Student: The target is a PilZ domain-containing protein from Desulfobacterales.

Its sequence is: MNFEARRFRKNTRTTVWPDIRATLKIIDPYSDKRKALTIQGRVNDLGGAGMFLLTDESVPVPAKADIIIDFDSGNSPELVLTARGEIVRRTSRGVGLRFTAIDMSDLQRCILARMNR

The starting design, a 68-residue minibinder, is: MSESREEIVEKFINALRLMLEFYESMGMSPEEITEALQKMFTEFSKSADPENVEYAMKKFKEFLREFQ

A model of the two together, with the target as the first chain:
């Protein structure tokens, strides 16, 4: 049996960008209407209808989140994208989110601007 | 800043590729996606030198053929 039959064809579909960072603002529906939890981390994967954020923080699952994605390390306010989503998975390395509201015009603008740098 | 035309077109094609992923995740039909991509190309080519429009069109057509 040849384990190279898996055909590791260099998964070249992925374009690795310099650090894209995100902030999650989570309002825990189970706490006493207070503890807005703020989590920051590096976006490990962005695409499809969601993303995976690297973080060590514990978070409720499932939970709704406000999402802020910064495409230029805080240097360009116009390259900051806001979205809404739901945390659907927690692993030892981070959290998986599904987007529920995202502005496609803003996303296109941020991506085009980042690619031109 | 003077970039080569190949560099400029490559960046544009990469932007199209990423937007295609999001258009598909929104459930847009192939026809809607093609129309959106063509509009992006039209806007790109409006400011391009005529000599470079043919090169950019060639690369754009190659990109579209990948999605049939």
């Amino acid at each position: 049996m040849n384990f190279e039959a898996r055909r590791f064809r260099k998964n070249t579909r992925t374009t690795v960008w310099p650090d894209i960072r995100a902030t999650l603002k989570i309002i825990d529906p189970y706490s006493d209407k207070r503890k807005a939890l703020t989590i920051q981390g590096r976006v490990n994967d962005l695409g499809g209808a969601g993303m995976f954020l690297l973080t060590d923080e514990s978070v409720p699952v499932p939970a709704k989140a406000d999402i802020i994605i910064d495409f230029d390390s805080g240097n360009s306010p116009e390259l900051v994208l806001t979205a809404r989503g739901e945390i659907v998975r927690r692993t030892s390395r981070g959290v998986g989110l599904r987007f529920t509201a995202i502005d496609m015009s803003d996303l296109q603008r941020c991506i085009l601007a980042r690619m031109n740098r | 800043m003077s970039e080569s035309r190949e560099e400029i077109v490559e960046k544009f094609i990469n932007a199209l590729r990423l937007m295609l992923e999001f258009y598909e995740s929104m459930g847009m039909s192939p026809e809607e996606i093609t129309e959106a991509l063509q509009k992006m190309f039209t806007e790109f080519s409006k400011s391009a030198d005529p000599e470079n429009v043919e090169y950019a069109m060639k690369k754009f057509k190659e990109f579209l053929r990948e999605f049939q």

What is the site like?

Tutor: It combines a helical stretch of the target, from Met104 to Asn116, with strand residues Leu46 and Phe99 and loop residues including Trp17, Gly47, Gly48 and Ile102. Every structure and every effect on binding discussed here comes from computation rather than measurement.

Student: The first mutant has methionine in place of Lys11, tyrosine in place of both Leu18 and Phe22, and aspartate in place of Glu21, all in the binder's first helix. What do the old residues touch?

Tutor: The starting design has no reliable placement on the target, so its contacts are unknown. This mutant ranks worse, and its placement is uncertain too.

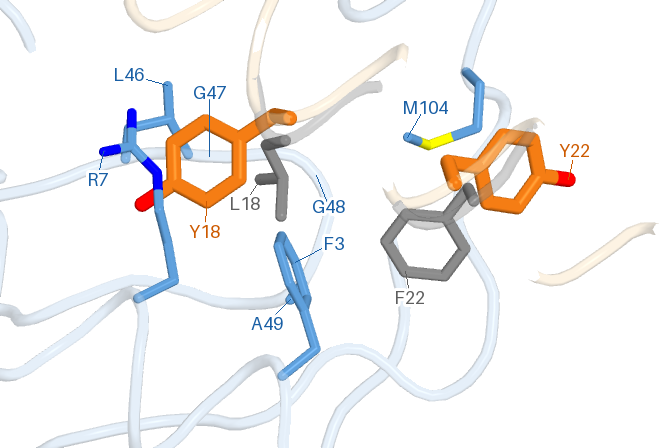
Tyrosine in place of Phe22 and Leu18, with old side chains overlaid in gray, new ones in orange, and target residues including Leu46 and Met104 in blue. The close-ups each come from a single predicted structure, whose polar contacts are dashed; the text counts only contacts that most of the models share.

Student: What about aspartate in place of Phe22, alone?

Tutor: By the model, it is less likely to bind. Trading an aromatic ring for a charge may remove useful nonpolar surface, but no dependable structure confirms that.

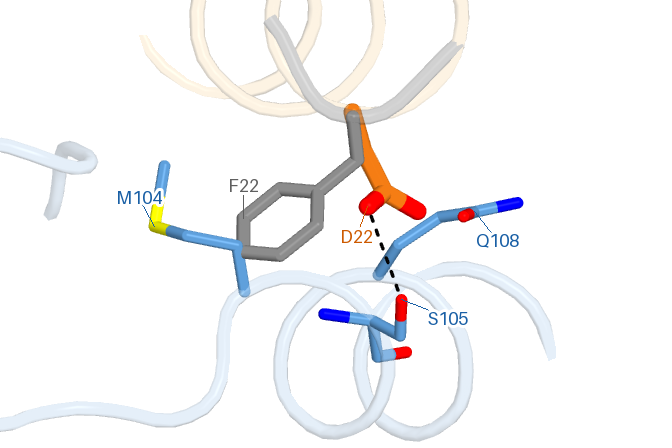
Aspartate in place of Phe22, with target Met104, Ser105 and Gln108.

Student: And lysine in place of Met40, in the second helix?

Tutor: That ranks worse too, with no trustworthy contacts to explain why.

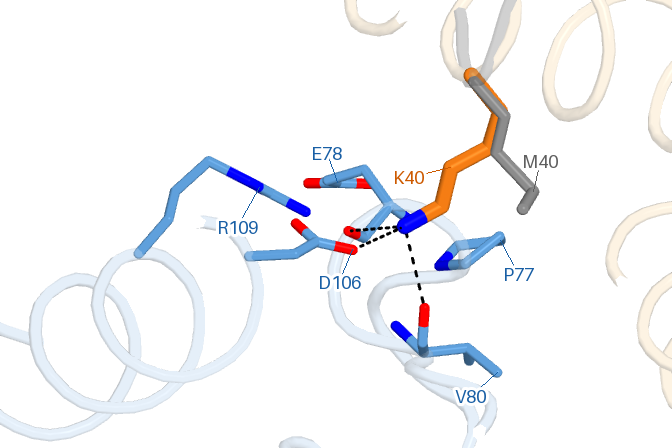
Lysine in place of Met40, with target Glu78, Asp106 and Arg109.

Student: Suppose the first helix takes phenylalanine in place of Leu18, asparagine in place of Phe22, methionine in place of Ser25 and isoleucine in place of Met26.

Tutor: The combination ranks worse. Its position is unresolved, and no single change can be blamed.

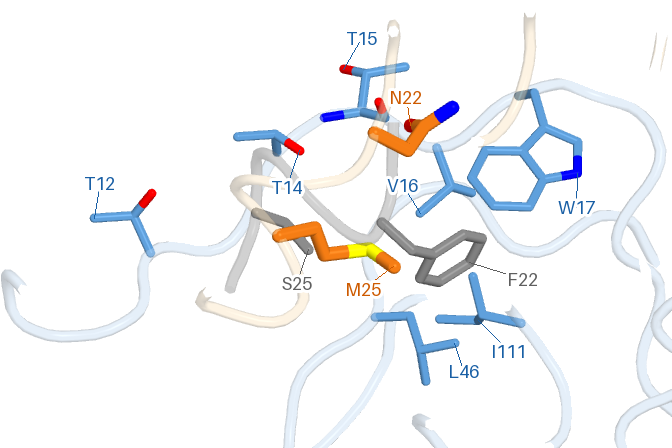
Asparagine in place of Phe22 and methionine in place of Ser25, with target Trp17, Leu46 and Ile111.

Student: How about glutamine in place of Lys11, phenylalanine in place of Ala15, glutamate in place of Leu18 and alanine in place of Ser25?

Tutor: The model finds this first-helix mutant less likely to bind, and again cannot place it with confidence.

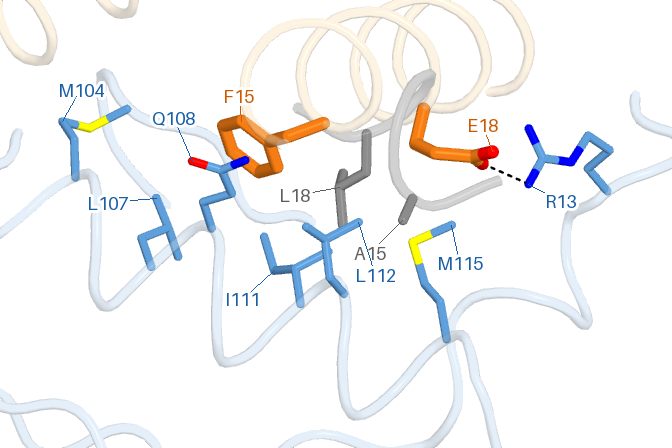
Glutamate in place of Leu18 and phenylalanine in place of Ala15, with target Leu107, Ile111 and Met115.

Student: Then arginine in place of Leu18, histidine in place of Phe22 and glutamine in place of Met40?

Tutor: It ranks worse. Three oily side chains become more polar, which could matter, though there is no settled pose to judge from.

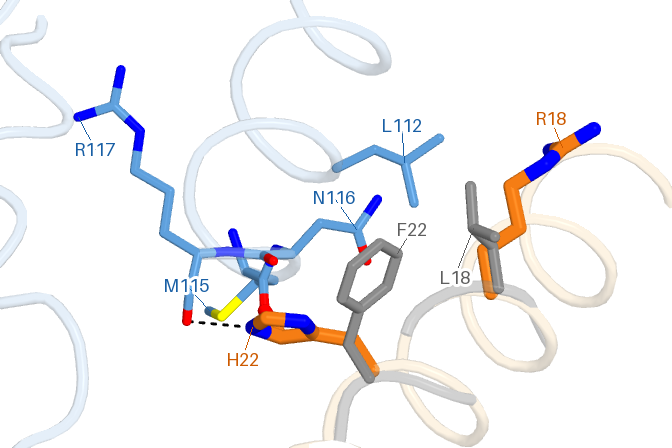
Histidine in place of Phe22 and arginine in place of Leu18, with target Leu112, Met115 and Asn116.

Student: What does asparagine in place of Leu18 do by itself?

Tutor: The mutant ranks worse than the start, which remains the running best. The pose is still uncertain, but the result suggests that leucine suits this position better than a small amide.

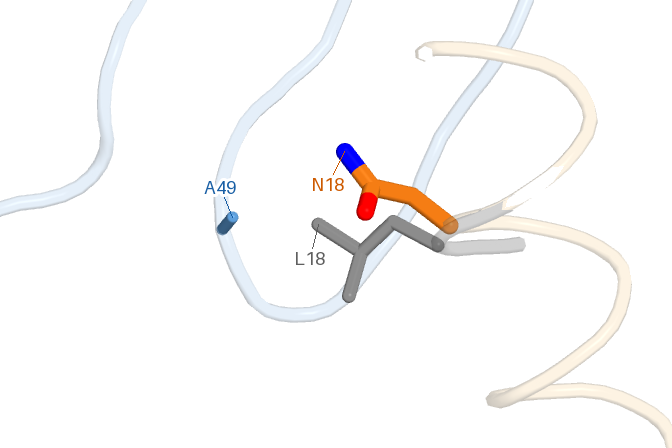
Asparagine in place of Leu18, with target Ala49.

Student: Next come alanine in place of Ser25 and phenylalanine in place of Met26, late in the first helix, with leucine in place of Met40 in the second.

Tutor: This ranks far better and becomes the running best, now with a credible pose. Binder Phe26 lies against target Phe99, Thr100, Ile102 and Met104. Leu40 meets target Gln108, while Ala25 only grazes target Ala49. A broad ring on a largely hydrophobic patch is a plausible reason for the gain, but the three changes arrive together, so none can claim it alone.

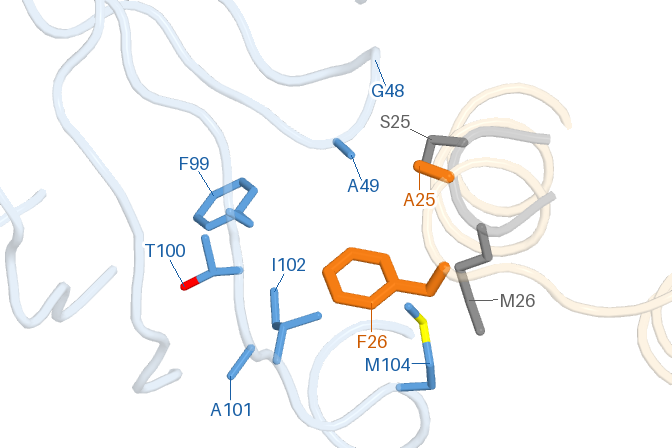
Phenylalanine in place of Met26 and alanine in place of Ser25, with target Ala49, Phe99, Ile102 and Met104.

Student: Building on that, what about threonine in place of Met19? That first-helix methionine rests on target Leu107, Gln108 and Ile111.

Tutor: The mutant is more likely to bind, by the model, and the change is kept. Thr19 merely brushes target Ile111, but contacts shift elsewhere. Binder Leu40 moves from target Gln108 to Leu112 and Met115, and Lys11 gains a hydrogen bond to the backbone of target Arg117, although Phe22 loses target Met104. Perhaps the shorter side chain lets the helices settle into a better overall fit.

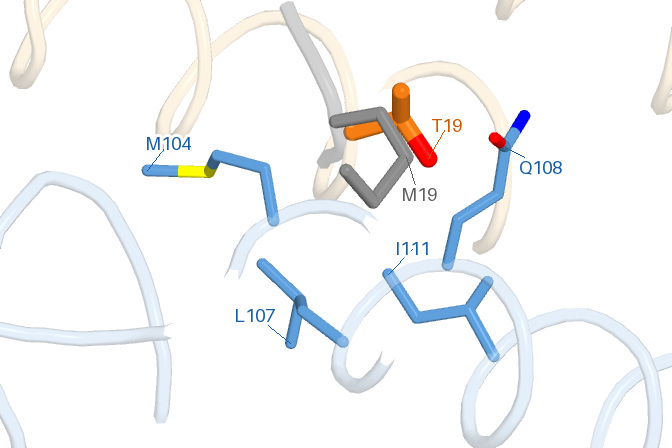
Threonine in place of Met19, with target Leu107, Gln108 and Ile111.

Student: Now take tyrosine in place of both Arg17 and Lys39, serine in place of Glu21, and glycine in place of Ala56. Glu21 skims target Arg13, Gly47 and Gly48, Lys39 skims target Leu112, and the other two have no lasting contact.

Tutor: It ranks far worse, and the pose becomes unreliable. Such light contacts hardly explain that. Glycine might destabilize the binder's third helix, but its effect is not isolated.

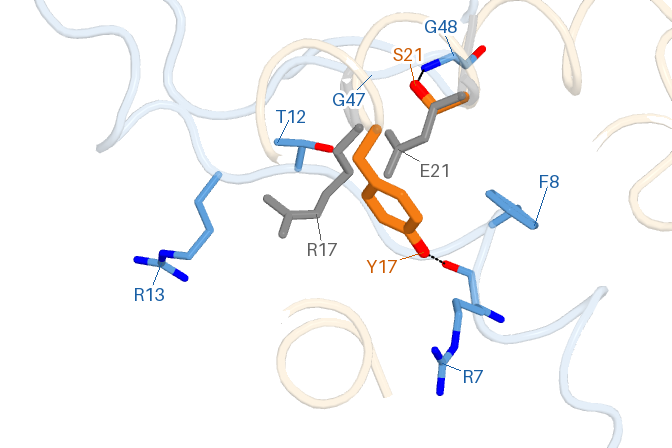
Serine in place of Glu21 and tyrosine in place of Arg17, with target Arg13, Gly47 and Gly48.

Student: What of leucine in place of Phe26, whose ring covers target Phe99 through Ile102, plus Met104?

Tutor: The model rates it less likely to bind. Of those partners, Leu26 keeps only Met104. New contacts from binder Lys11 to target Met115 and from binder Asn14 to target Trp17 do not compensate. Leucine is hydrophobic too, so the patch seems to need the ring's reach and flat face.

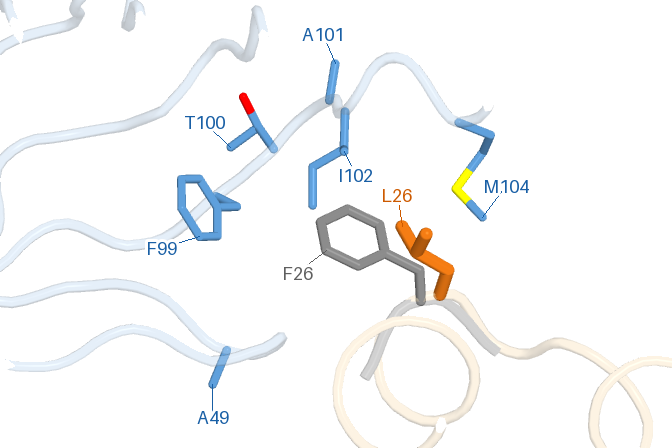
Leucine in place of Phe26, with target Phe99, Ile102 and Met104.

Student: And alanine in place of Tyr23, a first-helix residue leaning on target Met104?

Tutor: That ranks worse. Ala23 hardly reaches the methionine, binder Phe26 loses it, and binder Phe22 loses target Leu46, though Met28 picks up target Met104 and Lys11 target Met115. The tyrosine probably helps position the neighboring rings as well as making its own contact.

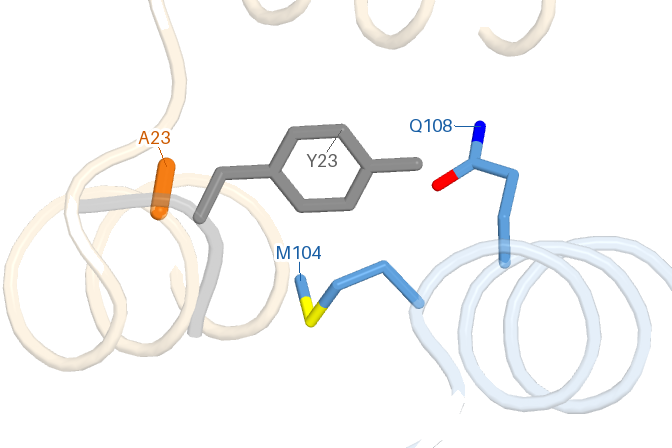
Alanine in place of Tyr23, with target Met104 and Gln108.

Student: Another mutant has valine in place of Ala15, glutamine in place of Glu21, isoleucine in place of Ala36 and tyrosine in place of Lys39. Ala15 nestles against target Trp17 and Met115. The others lightly touch the target: Glu21 around Gly48, Ala36 at Gln108 and Lys39 at Leu112.

Tutor: It is far less likely to bind, by the model, and has no dependable placement. Branched side chains may not fit where the alanines sit, though any of the four changes could be responsible.

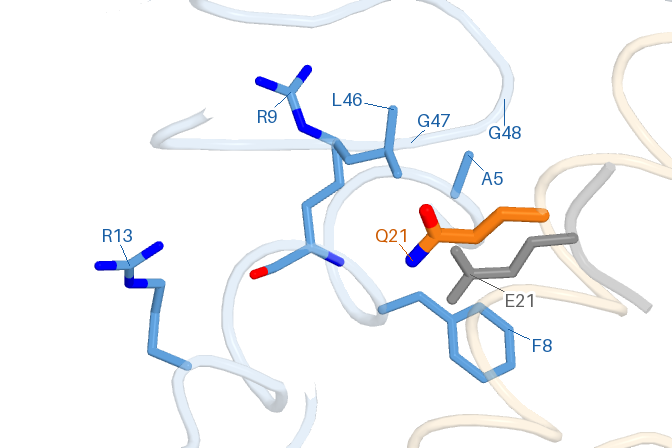
Glutamine in place of Glu21, with target Arg13, Gly47 and Gly48.

Student: Consider aspartate in place of Glu21, serine in place of Glu43, asparagine in place of Ser47 and proline in place of Asp49. Glu21 has those same faint contacts. In the second helix, Glu43 lies on target Leu112 and Ser47 hydrogen-bonds to target Asn116. Asp49, in a binder loop, has no regular target partner.

Tutor: This ranks better, and all four changes carry forward. Asp21 hydrogen-bonds to the backbone of target Gly48. Ser43 now supplies the hydrogen bond to target Asn116, with Asn47 resting against that same residue, while Pro49 makes no steady contact. The shorter side chains at 21 and 43 may place their polar groups more precisely, but the contributions cannot be separated.

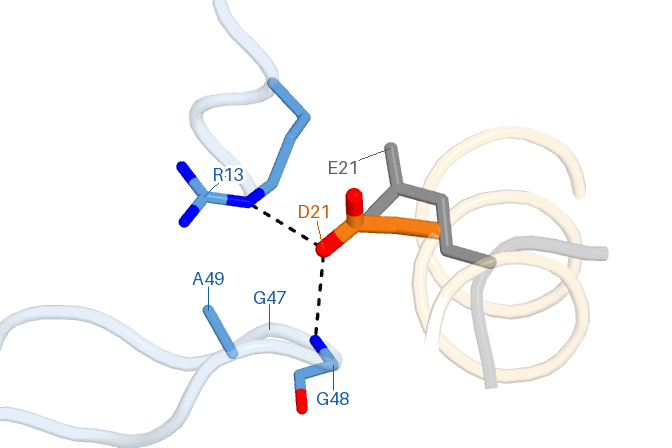
Aspartate in place of Glu21, with target Arg13, Gly47 and Gly48.

Student: What happens with leucine in place of Phe26, tryptophan in place of Asn47 and histidine in place of Glu66? Phe26 contacts target Phe99, Ile102 and Met104, Asn47 contacts target Asn116, and Glu66, in the third helix, has no stable contact.

Tutor: The mutant ranks far worse. Leu26 again retains only target Met104, and binder Leu18 loses target Leu46. Trp47 both touches and hydrogen-bonds to target Asn116, and His66 grazes target Asn2 and Glu4. Losing the ring at 26 probably contributes, since that change is unfavorable alone, but the other two may add to the cost.

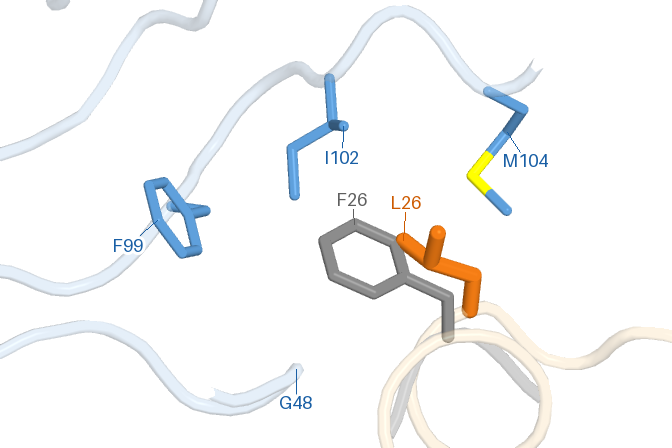
Leucine in place of Phe26, with target Gly48, Phe99, Ile102 and Met104.

Student: How about glutamate in place of Leu40, which sits on target Leu112 and Met115?

Tutor: By the model, that is far less likely to bind. Glu40 meets target Gln108 and Leu112, hydrogen-bonding to the former, and binder Phe12 gains target Leu112. However, binder positions 40 and 44 both lose target Met115, and Ser43 and Asn47 lose their contacts with target Asn116. A charge on this nonpolar surface probably displaces the second helix, a cost that one new hydrogen bond does not repay.

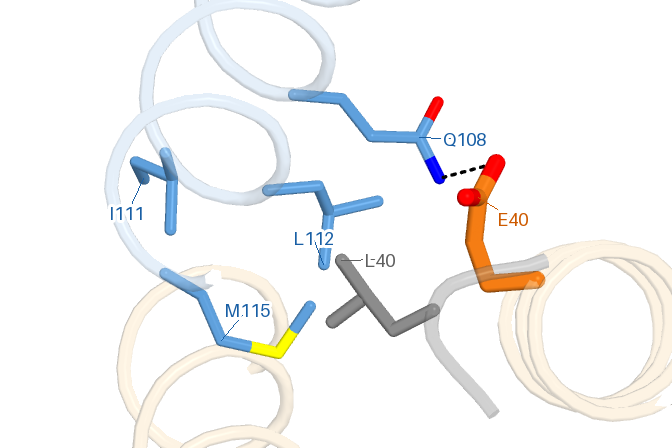
Glutamate in place of Leu40, with target Gln108, Leu112 and Met115.

Student: And asparagine in place of Arg17, a first-helix residue with no persistent target contact?

Tutor: It ranks about the same, so the running best keeps its arginine. Asn17 does not engage the target either, which likely explains the indifference.

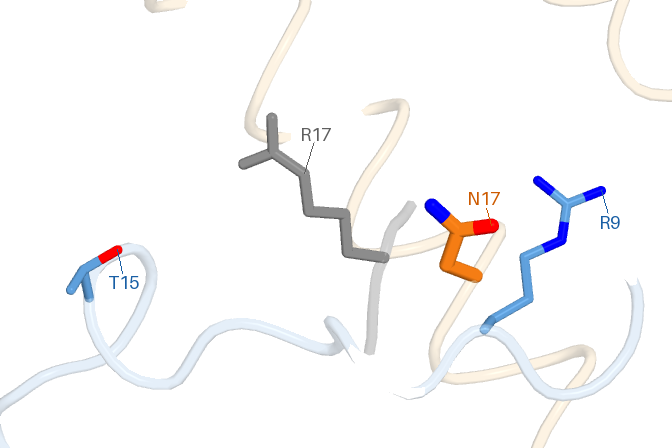
Asparagine in place of Arg17, with target Arg9 and Thr15.

Student: What about glutamine in place of Phe12, leucine in place of Phe22 and asparagine in place of Tyr23? Phe12 touches target Met115, Tyr23 touches target Met104, and Phe22 spans target Leu46, Gly47, Gly48, Phe99, Ile102 and Leu107.

Tutor: It ranks far worse and can no longer be placed reliably. Removing three rings from the first helix plausibly strips away much of its packing surface, though each one's share is unknown.

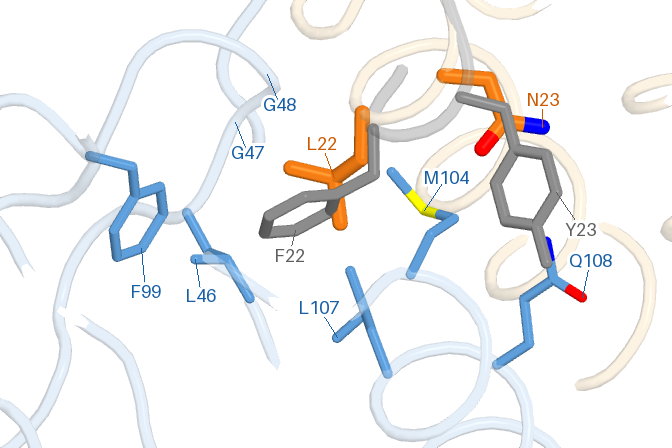
Leucine in place of Phe22 and asparagine in place of Tyr23, with target Leu46, Phe99, Met104 and Leu107.

Student: Which design is best overall?

Tutor: The one carrying Thr19, Asp21, Ala25, Phe26, Leu40, Ser43, Asn47 and Pro49. It ranks far better than the start, and its interface is predicted with confidence.

Its sequence is: MSESREEIVEKFINALRLTLDFYEAFGMSPEEITEALQKLFTSFSKNAPPENVEYAMKKFKEFLREFQ

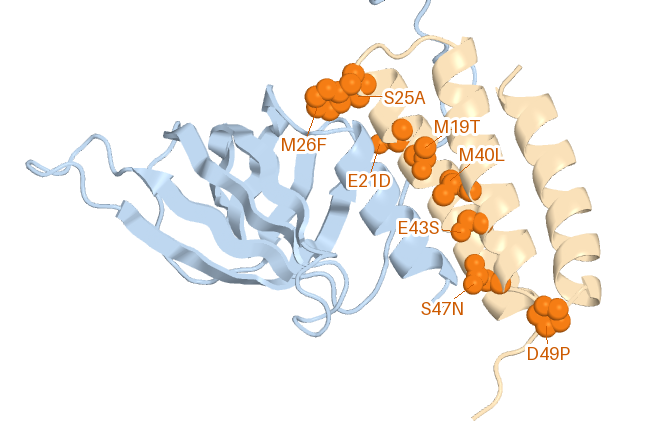
The final complex, with the target pale blue, the binder pale orange, and side chains that differ from the start as orange spheres.

Student: So what does this target want from a binder?

Tutor: The predictions favor an aromatic cluster on the first helix. Phe22 covers the target from Leu46 and the adjoining glycines across to Phe99 and Leu107, Phe26 lies on target Phe99, Ile102 and Met104, and Tyr23 joins it on that methionine. Leu18 extends the nonpolar face to target Trp17, Leu46 and Ile111.

They also favor a second hydrophobic group, with binder Phe12, Ala15, Leu40 and Phe44 around target Met115. Hydrogen bonds border these patches: binder Asp21 and Lys11 reach the target backbone at Gly48 and Arg117 respectively, Ser43 reaches target Asn116, and the backbone of Ala36 reaches target Gln108. At binder position 19, threonine is preferred to methionine despite touching less.

The predictions argue against shrinking the rings at binder positions 23 and 26, putting a charge at 40, or placing small polar residues at 18 and 22. Enlarging Ala15 and Ala36 also looks risky, though that evidence comes only from combined changes.